# Mutations in an antibody Fv directed at ThiS

Target, the bacterial sulfur carrier protein ThiS: MVNVLVNGEETELDNGLTVAGLVETLGLKSRRVAVELNRDVLSRERWQETTLRERDQIEIVQFVGGG

Starting Fv: VH: QVQLQQSGPRLVRPSQTLSLTCAISGDSVSKSRILWSWIRQSPSRGLEWLGRTLIFESVINDYAVSVKSRITVNPDTSRNQFTLQLNSVTPEDTALYYCARGILFRYYFDIWGQGTLVTVSS VL: QSALTQPASVSGSPGQSITISCTGTSSNIRYMRYVSWYQQHPDKAPKVLLYEVSKRASGVSSRFSGSKSGNTASLTISGLQAEDQADYHCSSLESPTYYVFGGGTKLTVL

Here is the predicted structure of the unmutated complex.
Amino acid sequence: MVNVLVNGEETELDNGLTVAGLVETLGLKSRRVAVELNRDVLSRERWQETTLRERDQIEIVQFVGGG
Amino acid sequence: QVQLQQSGPRLVRPSQTLSLTCAISGDSVSKSRILWSWIRQSPSRGLEWLGRTLIFESVINDYAVSVKSRITVNPDTSRNQFTLQLNSVTPEDTALYYCARGILFRYYFDIWGQGTLVTVSS
Amino acid sequence: QSALTQPASVSGSPGQSITISCTGTSSNIRYMRYVSWYQQHPDKAPKVLLYEVSKRASGVSSRFSGSKSGNTASLTISGLQAEDQADYHCSSLESPTYYVFGGGTKLTVL
């Protein structure tokens, strides 16, 4: 288990979970989601290769989109 | 250094469309980490966020619930600007209108335009 | 009515410290970590002072500080100066997408 911050809230995650896995676990549609990891914007192509680590700070923004 | 310069008519009749333009210098409307917003200010409501546009893989627009049926915000990459259109205005839309820049994940507005007072009256 | 409540006015004398409060509703408490503060002089656009509760924007004096407790954020101005006389606005997220501003506080320097 690793302990991270997701949008400022302490969250316990399985070892080895990737950013892509976290986004999926939260039920988010990836096309309208931006991720910041440790104060750096993480591009979508890096989500699958990026493993979450102890004390990582993640901000996730989902855009509503203006229909 | 970044500057936002506003333009547009200052008097609009009820039921018509309010249209404003925000020209950007020192930055680009297409920069993928920038949120381009419109905010208005009136004595009765104070500051009120209206909506934004950003280019994040595609153009994404988000609008305040109170105006979402009447508002459009669009980027214009060829002129390096973004626009506000607010349809079906009433005197309650009389306000000082600002454009503003925000940075994705920073949740505040660091650069503001000079303001445009728009009066809606007959 | 704004979801963020500020006092309509506060006053202080030069050299004193004053505090301006910004109180969210219970539904806003999770977003109070994103509070920002703006100073607005007459006929000027707002200028950001603080973001993320307590972080100072570039070029902002250390006389401006911020804190938060529960659903209330506070802006403190120490060593009050005549040029601090202005309107002060707080802002935060109302949702992951939407922003809200407080009603504003007029600071008078006596």
């Amino acid at each position: 288990m690793v302990n991270v911050l997701v949008n400022g809230e302490e969250t316990e995650l399985d070892n080895g979970l990737t950013v892509a896995g976290l986004v999926e676990t939260l039920g988010l549609k990836s096309r309208r989601v931006a991720v910041e990891l440790n104060r750096d914007v993480l591009s979508r192509e890096r989500w699958q290769e990026t493993t979450l680590r102890e004390r990582d700070q993640i901000e996730i923004v989902q855009f509503v989109g203006g229909g | 250094q970044v500057q936002l310069q506003q333009s547009g008519p200052r008097l609009v009749r009820p039921s018509q469309t309010l249209s404003l333009t925000c020209a950007i210098s020192g930055d680009s409307v297409s920069k993928s980490r920038i949120l381009w917003s419109w905010i208005r200010q009136s004595p009765s409501r104070g500051l009120e966020w209206l909506g934004r546009t950003l280019i994040f893989e595609s153009v994404i627009n988000d609008y305040a619930v109170s105006v979402k049926s009447r508002i459009t915000v669009n980027p214009d990459t060829s002129r390096n600007q973004f626009t506000l259109q607010l349809n079906s205005v009433t005197p309650e839309d009389t306000a000082l209108y600002y454009c503003a820049r925000g940075i994705l994940f920073r949740y505040y507005f660091d650069i503001w335009g000079q303001g445009t007072l728009v009066t809606v009256s007959s | 009515q704004s979801a963020l409540t500020q006092p309509a006015s506060v006053s202080g004398s030069p050299g004193q410290s004053i505090t301006i409060s910004c109180t969210g509703t219970s539904s806003n408490i999770r977003y109070m970590r994103y509070v920002s503060w703006y100073q607005q002089h007459p006929d000027k656009a707002p200028k950001v002072l603080l973001y993320e509760v307590s972080k100072r924007a570039s070029g902002v004096s250390s006389r401006f500080s911020g804190s938060k407790s529960g659903n209330t954020a506070s802006l403190t101005i120490s060593g009050l100066q005549a040029e601090d006389q202005a309107d002060y606005h707080c802002s935060s997220l109302e949702s992951p997408t939407y922003y809200v501003f407080g009603g504003g506080t007029k600071l008078t320097v006596l």

The site lay on target strand residues Val33 to Glu36 and Glu59 to Phe63, together with nearby loops and the helical Arg44. The heavy chain approached mainly through CDR-H2 and CDR-H3, with further contacts from each light-chain CDR. Numbering is sequential along each chain.

All structures and mutation effects were computed rather than measured. Each candidate was built on and compared with the baseline, the best design up to that point.

## Tryptophan in place of heavy-chain Phe105

Tryptophan in place of Phe105 in CDR-H3 reduced predicted binding and was not kept. Phenylalanine had nestled among target Ala34, Val35, Glu36, Val41, Glu59 and Val61. The candidate adopted a different pose, with tryptophan against target Thr11, Leu13, Leu22, Thr25 and Leu26 and hydrogen-bonded to Thr25. The larger ring probably did not fit the original site.

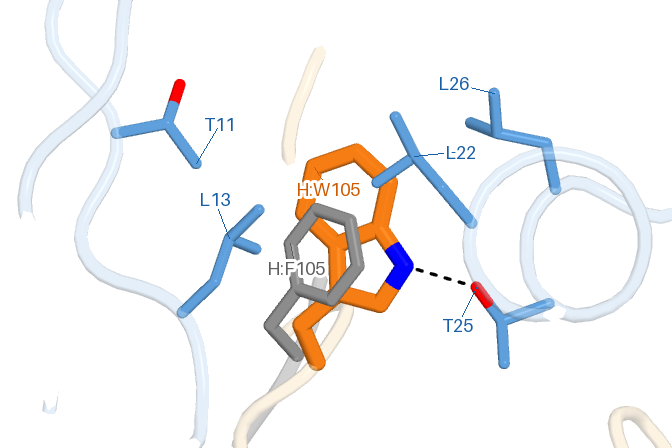
Heavy-chain Trp105 (orange) in place of phenylalanine (gray), with target Thr11, Leu13, Leu22, Thr25 and Leu26 (blue) and the old binder overlaid on the new pose. Here and below, any dashes link polar atoms that lie close in one sampled model; a bond that most other predictions lack is treated as absent in the text.

## Phenylalanine in place of heavy-chain Leu54

With phenylalanine in place of Leu54 in CDR-H2, the Fv was predicted to bind better and became the baseline. Both side chains rested against target Phe63, but an aromatic ring may offer that residue a broader packing surface. The gain came despite a lost hydrogen bond between heavy-chain Tyr107 and target Glu59.

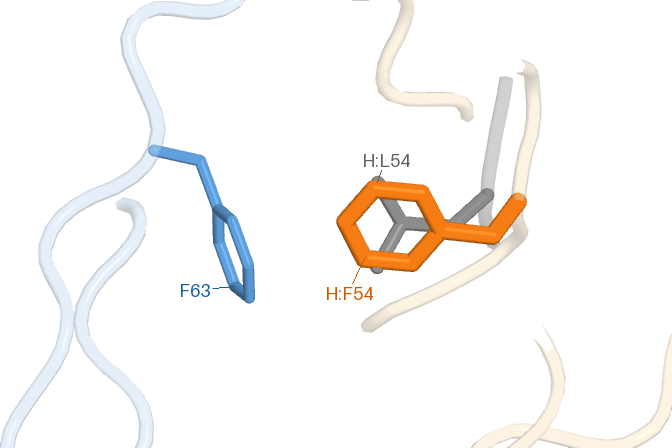
Phenylalanine in place of heavy-chain Leu54, beside target Phe63.

## Lysine in place of heavy-chain Arg33 and leucine in place of heavy-chain Phe56

Lysine in place of Arg33 in CDR-H1, combined with leucine in place of Phe56 in CDR-H2, improved predicted binding. Both were carried forward. Lysine kept arginine's contact with target Val41. Where Phe56 had touched only target Ala34, leucine also reached Arg32, Val33 and Phe63. Heavy-chain Glu57 and Ile60 gained packing against target Arg44 and Arg32, respectively. CDR-H2 appeared to sit more snugly, but neither mutation could be credited alone.

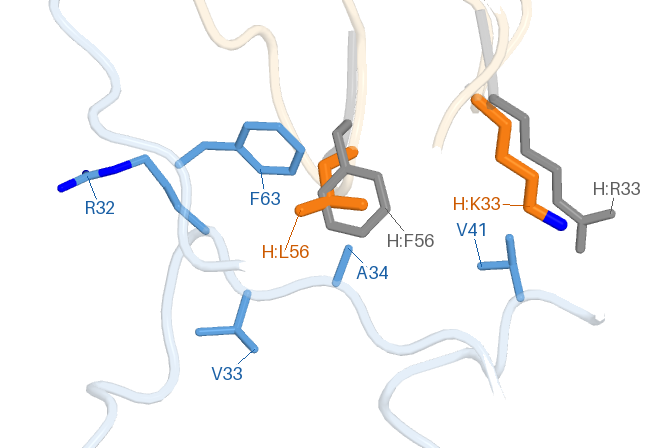
Heavy-chain Lys33 and Leu56 in place of arginine and phenylalanine, with target Arg32, Val33, Ala34, Val41 and Phe63.

## Glutamate in place of heavy-chain Ile60

Computed binding went down with glutamate in place of Ile60 in CDR-H2, and isoleucine stayed. Isoleucine had lain against target Arg32 and Phe63. Glutamate gave up Phe63 but formed a salt bridge with Arg32, as did heavy-chain Asp62. Hydrogen bonds from heavy-chain Asn61 and Asp62 to the backbone of target Gly66 and Val64 were lost. The new charge pairs apparently did not repay the lost packing and backbone bonding.

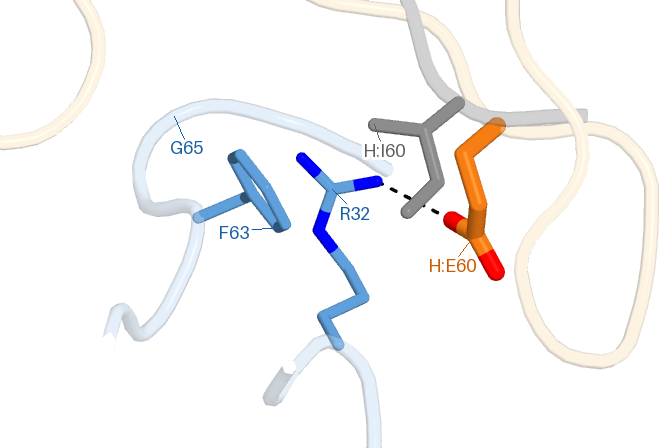
Glutamate in place of heavy-chain Ile60, with target Arg32, Phe63 and Gly65.

## Lysine in place of heavy-chain Arg106

The candidate with lysine in place of Arg106 in CDR-H3 ranked lower and was dropped. Arginine had formed a salt bridge with target Glu36, despite lying near the like-charged target Arg39. Lysine held no stable contact, suggesting that the pairing needed arginine's reach or forked end as well as its charge.

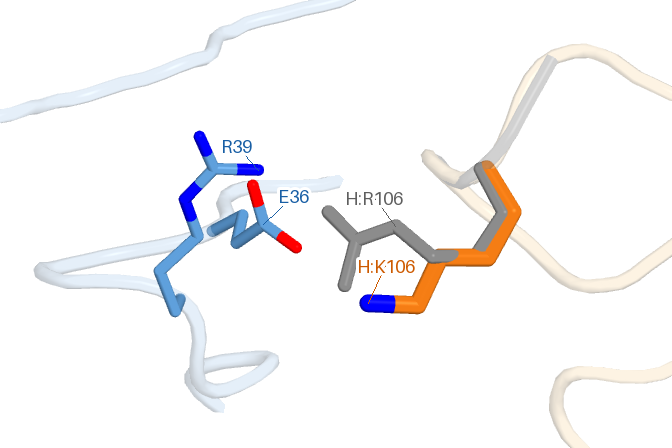
Lysine in place of heavy-chain Arg106, with target Glu36 and Arg39.

## Isoleucine in place of heavy-chain Lys33 and asparagine in place of light-chain Arg33

With isoleucine in place of Lys33 in CDR-H1 and asparagine in place of Arg33 in CDR-L1, the Fv was predicted to bind far more weakly. Neither was kept. The lysine had touched target Val41, while the arginine had lain along target Asn7 and Gly8, hydrogen-bonded to the Asn7 backbone and formed a salt bridge with target Glu59. Neither shorter replacement engaged the target consistently, and CDR-H2 also lost packing. Either mutation, or both, could have caused the decline.

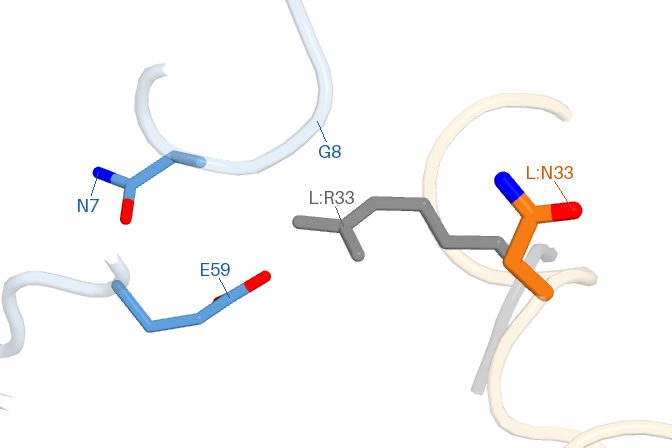
Asparagine in place of light-chain Arg33, with target Asn7, Gly8 and Glu59.

## Glutamate in place of light-chain Lys55

Glutamate in place of Lys55 in CDR-L2 left predicted binding essentially unchanged, and the baseline stood. Lysine had sat near target Arg39, so reversing its charge could have turned repulsion into attraction. Glutamate found no lasting partner, however, and the original repulsion was probably minor.

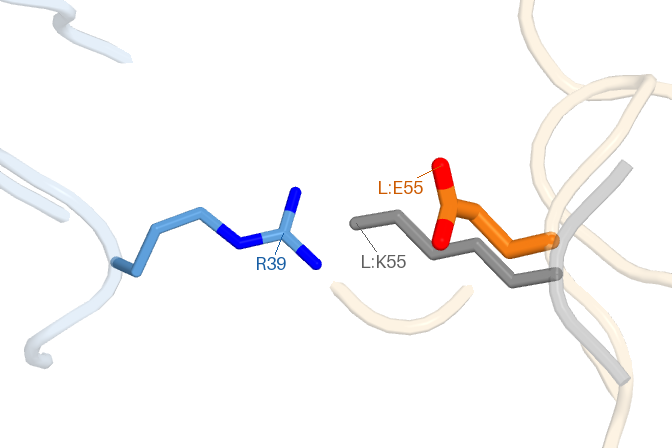
Glutamate in place of light-chain Lys55, with target Arg39.

## Methionine in place of heavy-chain Phe54

Predicted binding was reduced by methionine in place of Phe54 in CDR-H2, so phenylalanine remained. Methionine still met target Phe63, but heavy-chain Leu56 parted from target Arg32 and Phe63, and light-chain Tyr98 from target Val64. A flexible side chain may support the surrounding packing less well than a rigid ring.

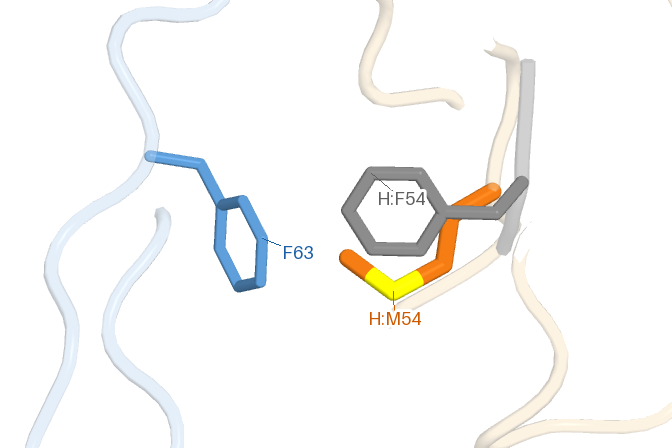
Methionine in place of heavy-chain Phe54, beside target Phe63.

## Glycine in place of heavy-chain Glu57

Glycine in place of Glu57 in CDR-H2 ranked lower and was discarded. Glutamate had rested against target Arg44 and formed a salt bridge with it. Glycine made no persistent contact, and the pose changed. Both the missing charge pair and a more flexible backbone may have contributed.

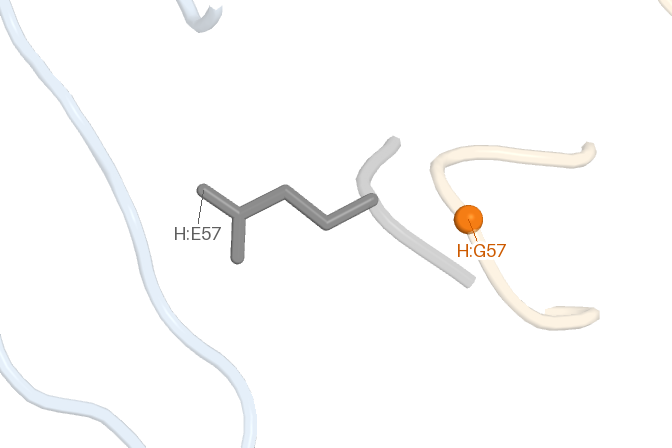
Glycine in place of heavy-chain Glu57, with the old binder overlaid on the new pose and no target residue near enough to draw.

## Valine in place of heavy-chain Leu56

Computed binding went down sharply with valine in place of Leu56 in CDR-H2, and leucine was retained. Leucine had spanned target Arg32, Val33, Ala34 and Phe63, whereas valine held none of them, probably because it is shorter and branches nearer the backbone. The salt bridge from light-chain Arg33 to target Glu59 also disappeared. New polar contacts, including one between light-chain Arg30 and target Glu9, did not compensate.

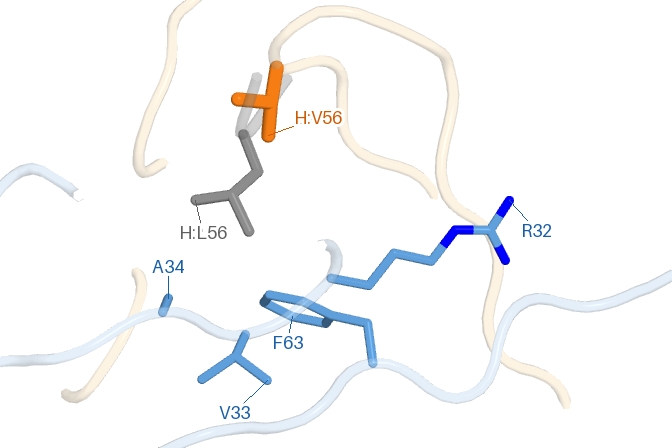
Valine in place of heavy-chain Leu56, with target Arg32, Val33, Ala34 and Phe63.

## Tyrosine in place of heavy-chain Phe105

The candidate carrying tyrosine in place of Phe105 in CDR-H3 was predicted to bind far worse and was set aside. It could not be placed reliably on the target, so its contacts were unknown. Phenylalanine had bridged both target strands, in a site that plausibly lacked room or a hydrogen-bond partner for an added hydroxyl.

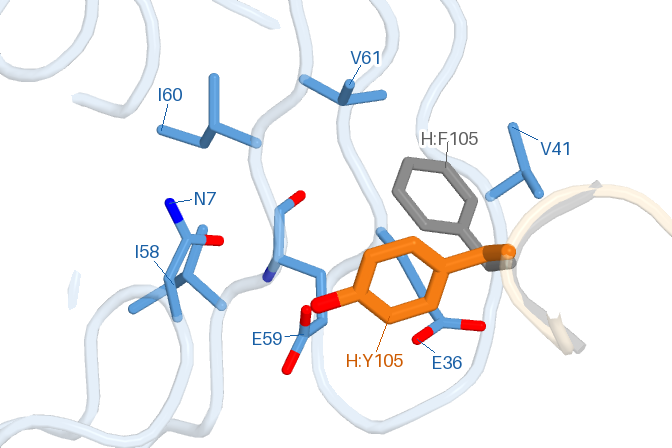
Tyrosine in place of heavy-chain Phe105, overlaid on the earlier pose, with target Asn7, Glu36, Val41 and Ile58 to Val61.

## Tyrosine in place of heavy-chain Phe54

Tyrosine in place of Phe54 in CDR-H2 greatly reduced predicted binding and was not adopted. The ring still touched target Phe63, but heavy-chain Leu56 lost its hold on target Arg32, Ala34 and Phe63. Accommodating the polar hydroxyl may have unsettled this largely nonpolar cluster.

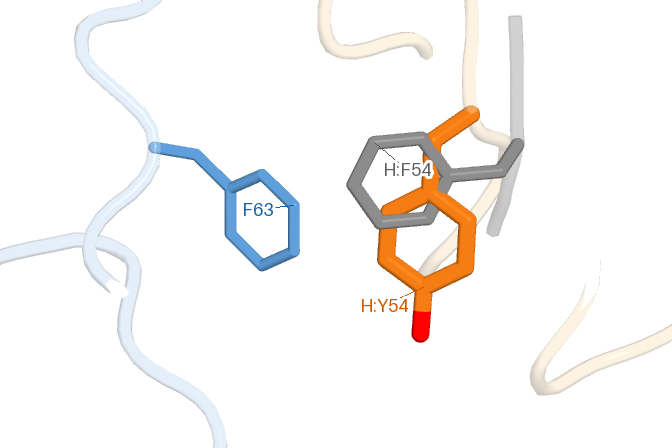
Tyrosine in place of heavy-chain Phe54, beside target Phe63.

## Alanine in place of light-chain Pro96 and valine in place of light-chain Thr97

With alanine in place of Pro96 and valine in place of Thr97 in CDR-L3, the candidate ranked about level with the baseline, which was kept. Position 96 grazed target Val61 before and after, and valine met target Phe63 as the similarly shaped threonine had. Heavy-chain Leu56 and Ile60 lost contact with Phe63 at no evident net cost.

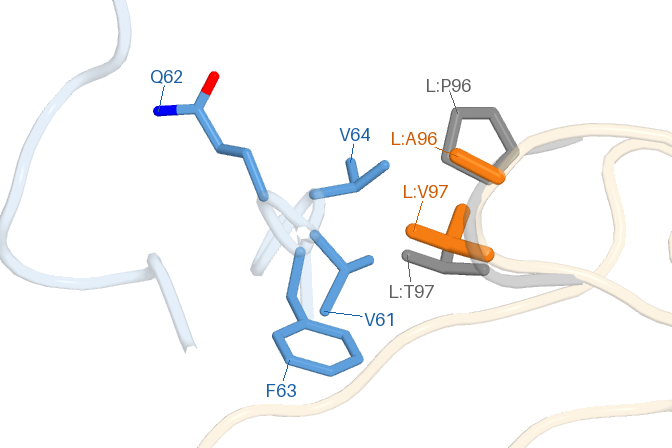
Light-chain Ala96 and Val97 in place of proline and threonine, with target Val61 to Val64.

## Histidine in place of light-chain Tyr34

Histidine in place of Tyr34 in CDR-L1 gave an Fv predicted to bind more tightly, which became the baseline. Tyrosine had pressed against target Glu59 and hydrogen-bonded to it, whereas histidine only brushed it. Heavy-chain Asp62 also lost its hydrogen bond to the target Val64 backbone. These contacts did not explain the improvement.

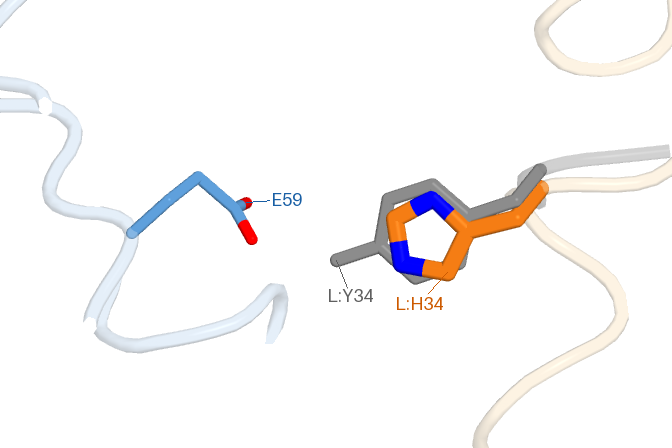
Histidine in place of light-chain Tyr34, beside target Glu59.

## Phenylalanine in place of heavy-chain Leu56

Predicted binding was about the same with phenylalanine back in place of Leu56 in CDR-H2, so leucine stayed. The ring kept target Ala34 but not Arg32, Val33 or Phe63, while heavy-chain Asp62 regained its bond to target Val64. Leucine's wider contacts thus brought no clear advantage in this background, a caution against crediting it alone for the earlier paired gain.

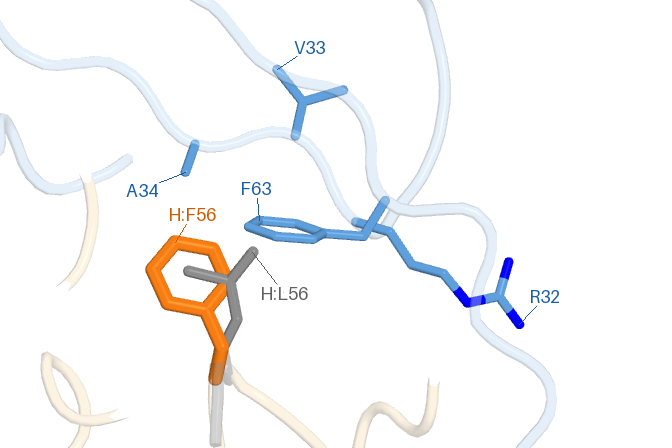
Phenylalanine in place of heavy-chain Leu56, with target Arg32, Val33, Ala34 and Phe63.

## The resulting Fv

The best design carried heavy-chain Lys33, Phe54 and Leu56 with light-chain His34. It was predicted to bind far better than the starting Fv, and its interface was modelled with confidence.

Final sequence: VH: QVQLQQSGPRLVRPSQTLSLTCAISGDSVSKSKILWSWIRQSPSRGLEWLGRTFILESVINDYAVSVKSRITVNPDTSRNQFTLQLNSVTPEDTALYYCARGILFRYYFDIWGQGTLVTVSS VL: QSALTQPASVSGSPGQSITISCTGTSSNIRYMRHVSWYQQHPDKAPKVLLYEVSKRASGVSSRFSGSKSGNTASLTISGLQAEDQADYHCSSLESPTYYVFGGGTKLTVL

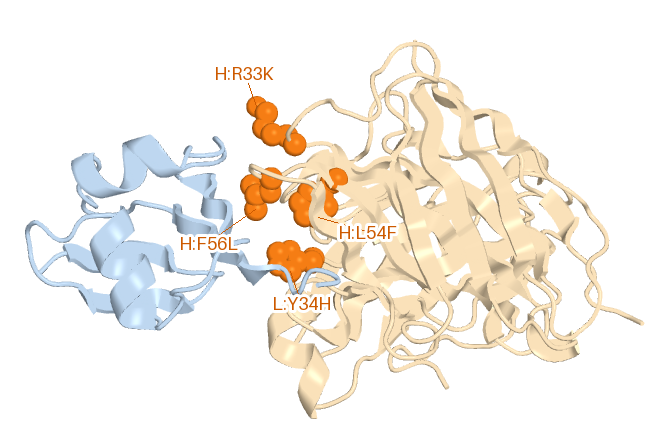
The whole final complex, with the target pale blue, the binder pale orange and the mutated side chains as orange spheres.

## What the predictions favored against ThiS

The predictions favored a nonpolar heavy-chain core, with Phe105 across the target strands and Phe54 against target Phe63. Beside it, position 56 suited a hydrophobic side chain long enough to reach target Ala34, either leucine or phenylalanine, and position 60 suited isoleucine over glutamate.

Around that core, they favored heavy-chain Arg106 paired with target Glu36, heavy-chain Glu57 paired with target Arg44, and histidine over tyrosine at light-chain position 34. Long, basic residues at position 33 of both chains were also preferred, though shorter ones were tested only together. The mutations at light-chain positions 55, 96 and 97 made little difference.

The changes to avoid, by these predictions, lay mainly in the heavy chain: a hydroxyl on either core phenylalanine, a larger ring at 105, an aliphatic side chain at 54, a shorter one at 56, 57 or 106, and a salt bridge at 60 gained at the expense of packing against target Phe63.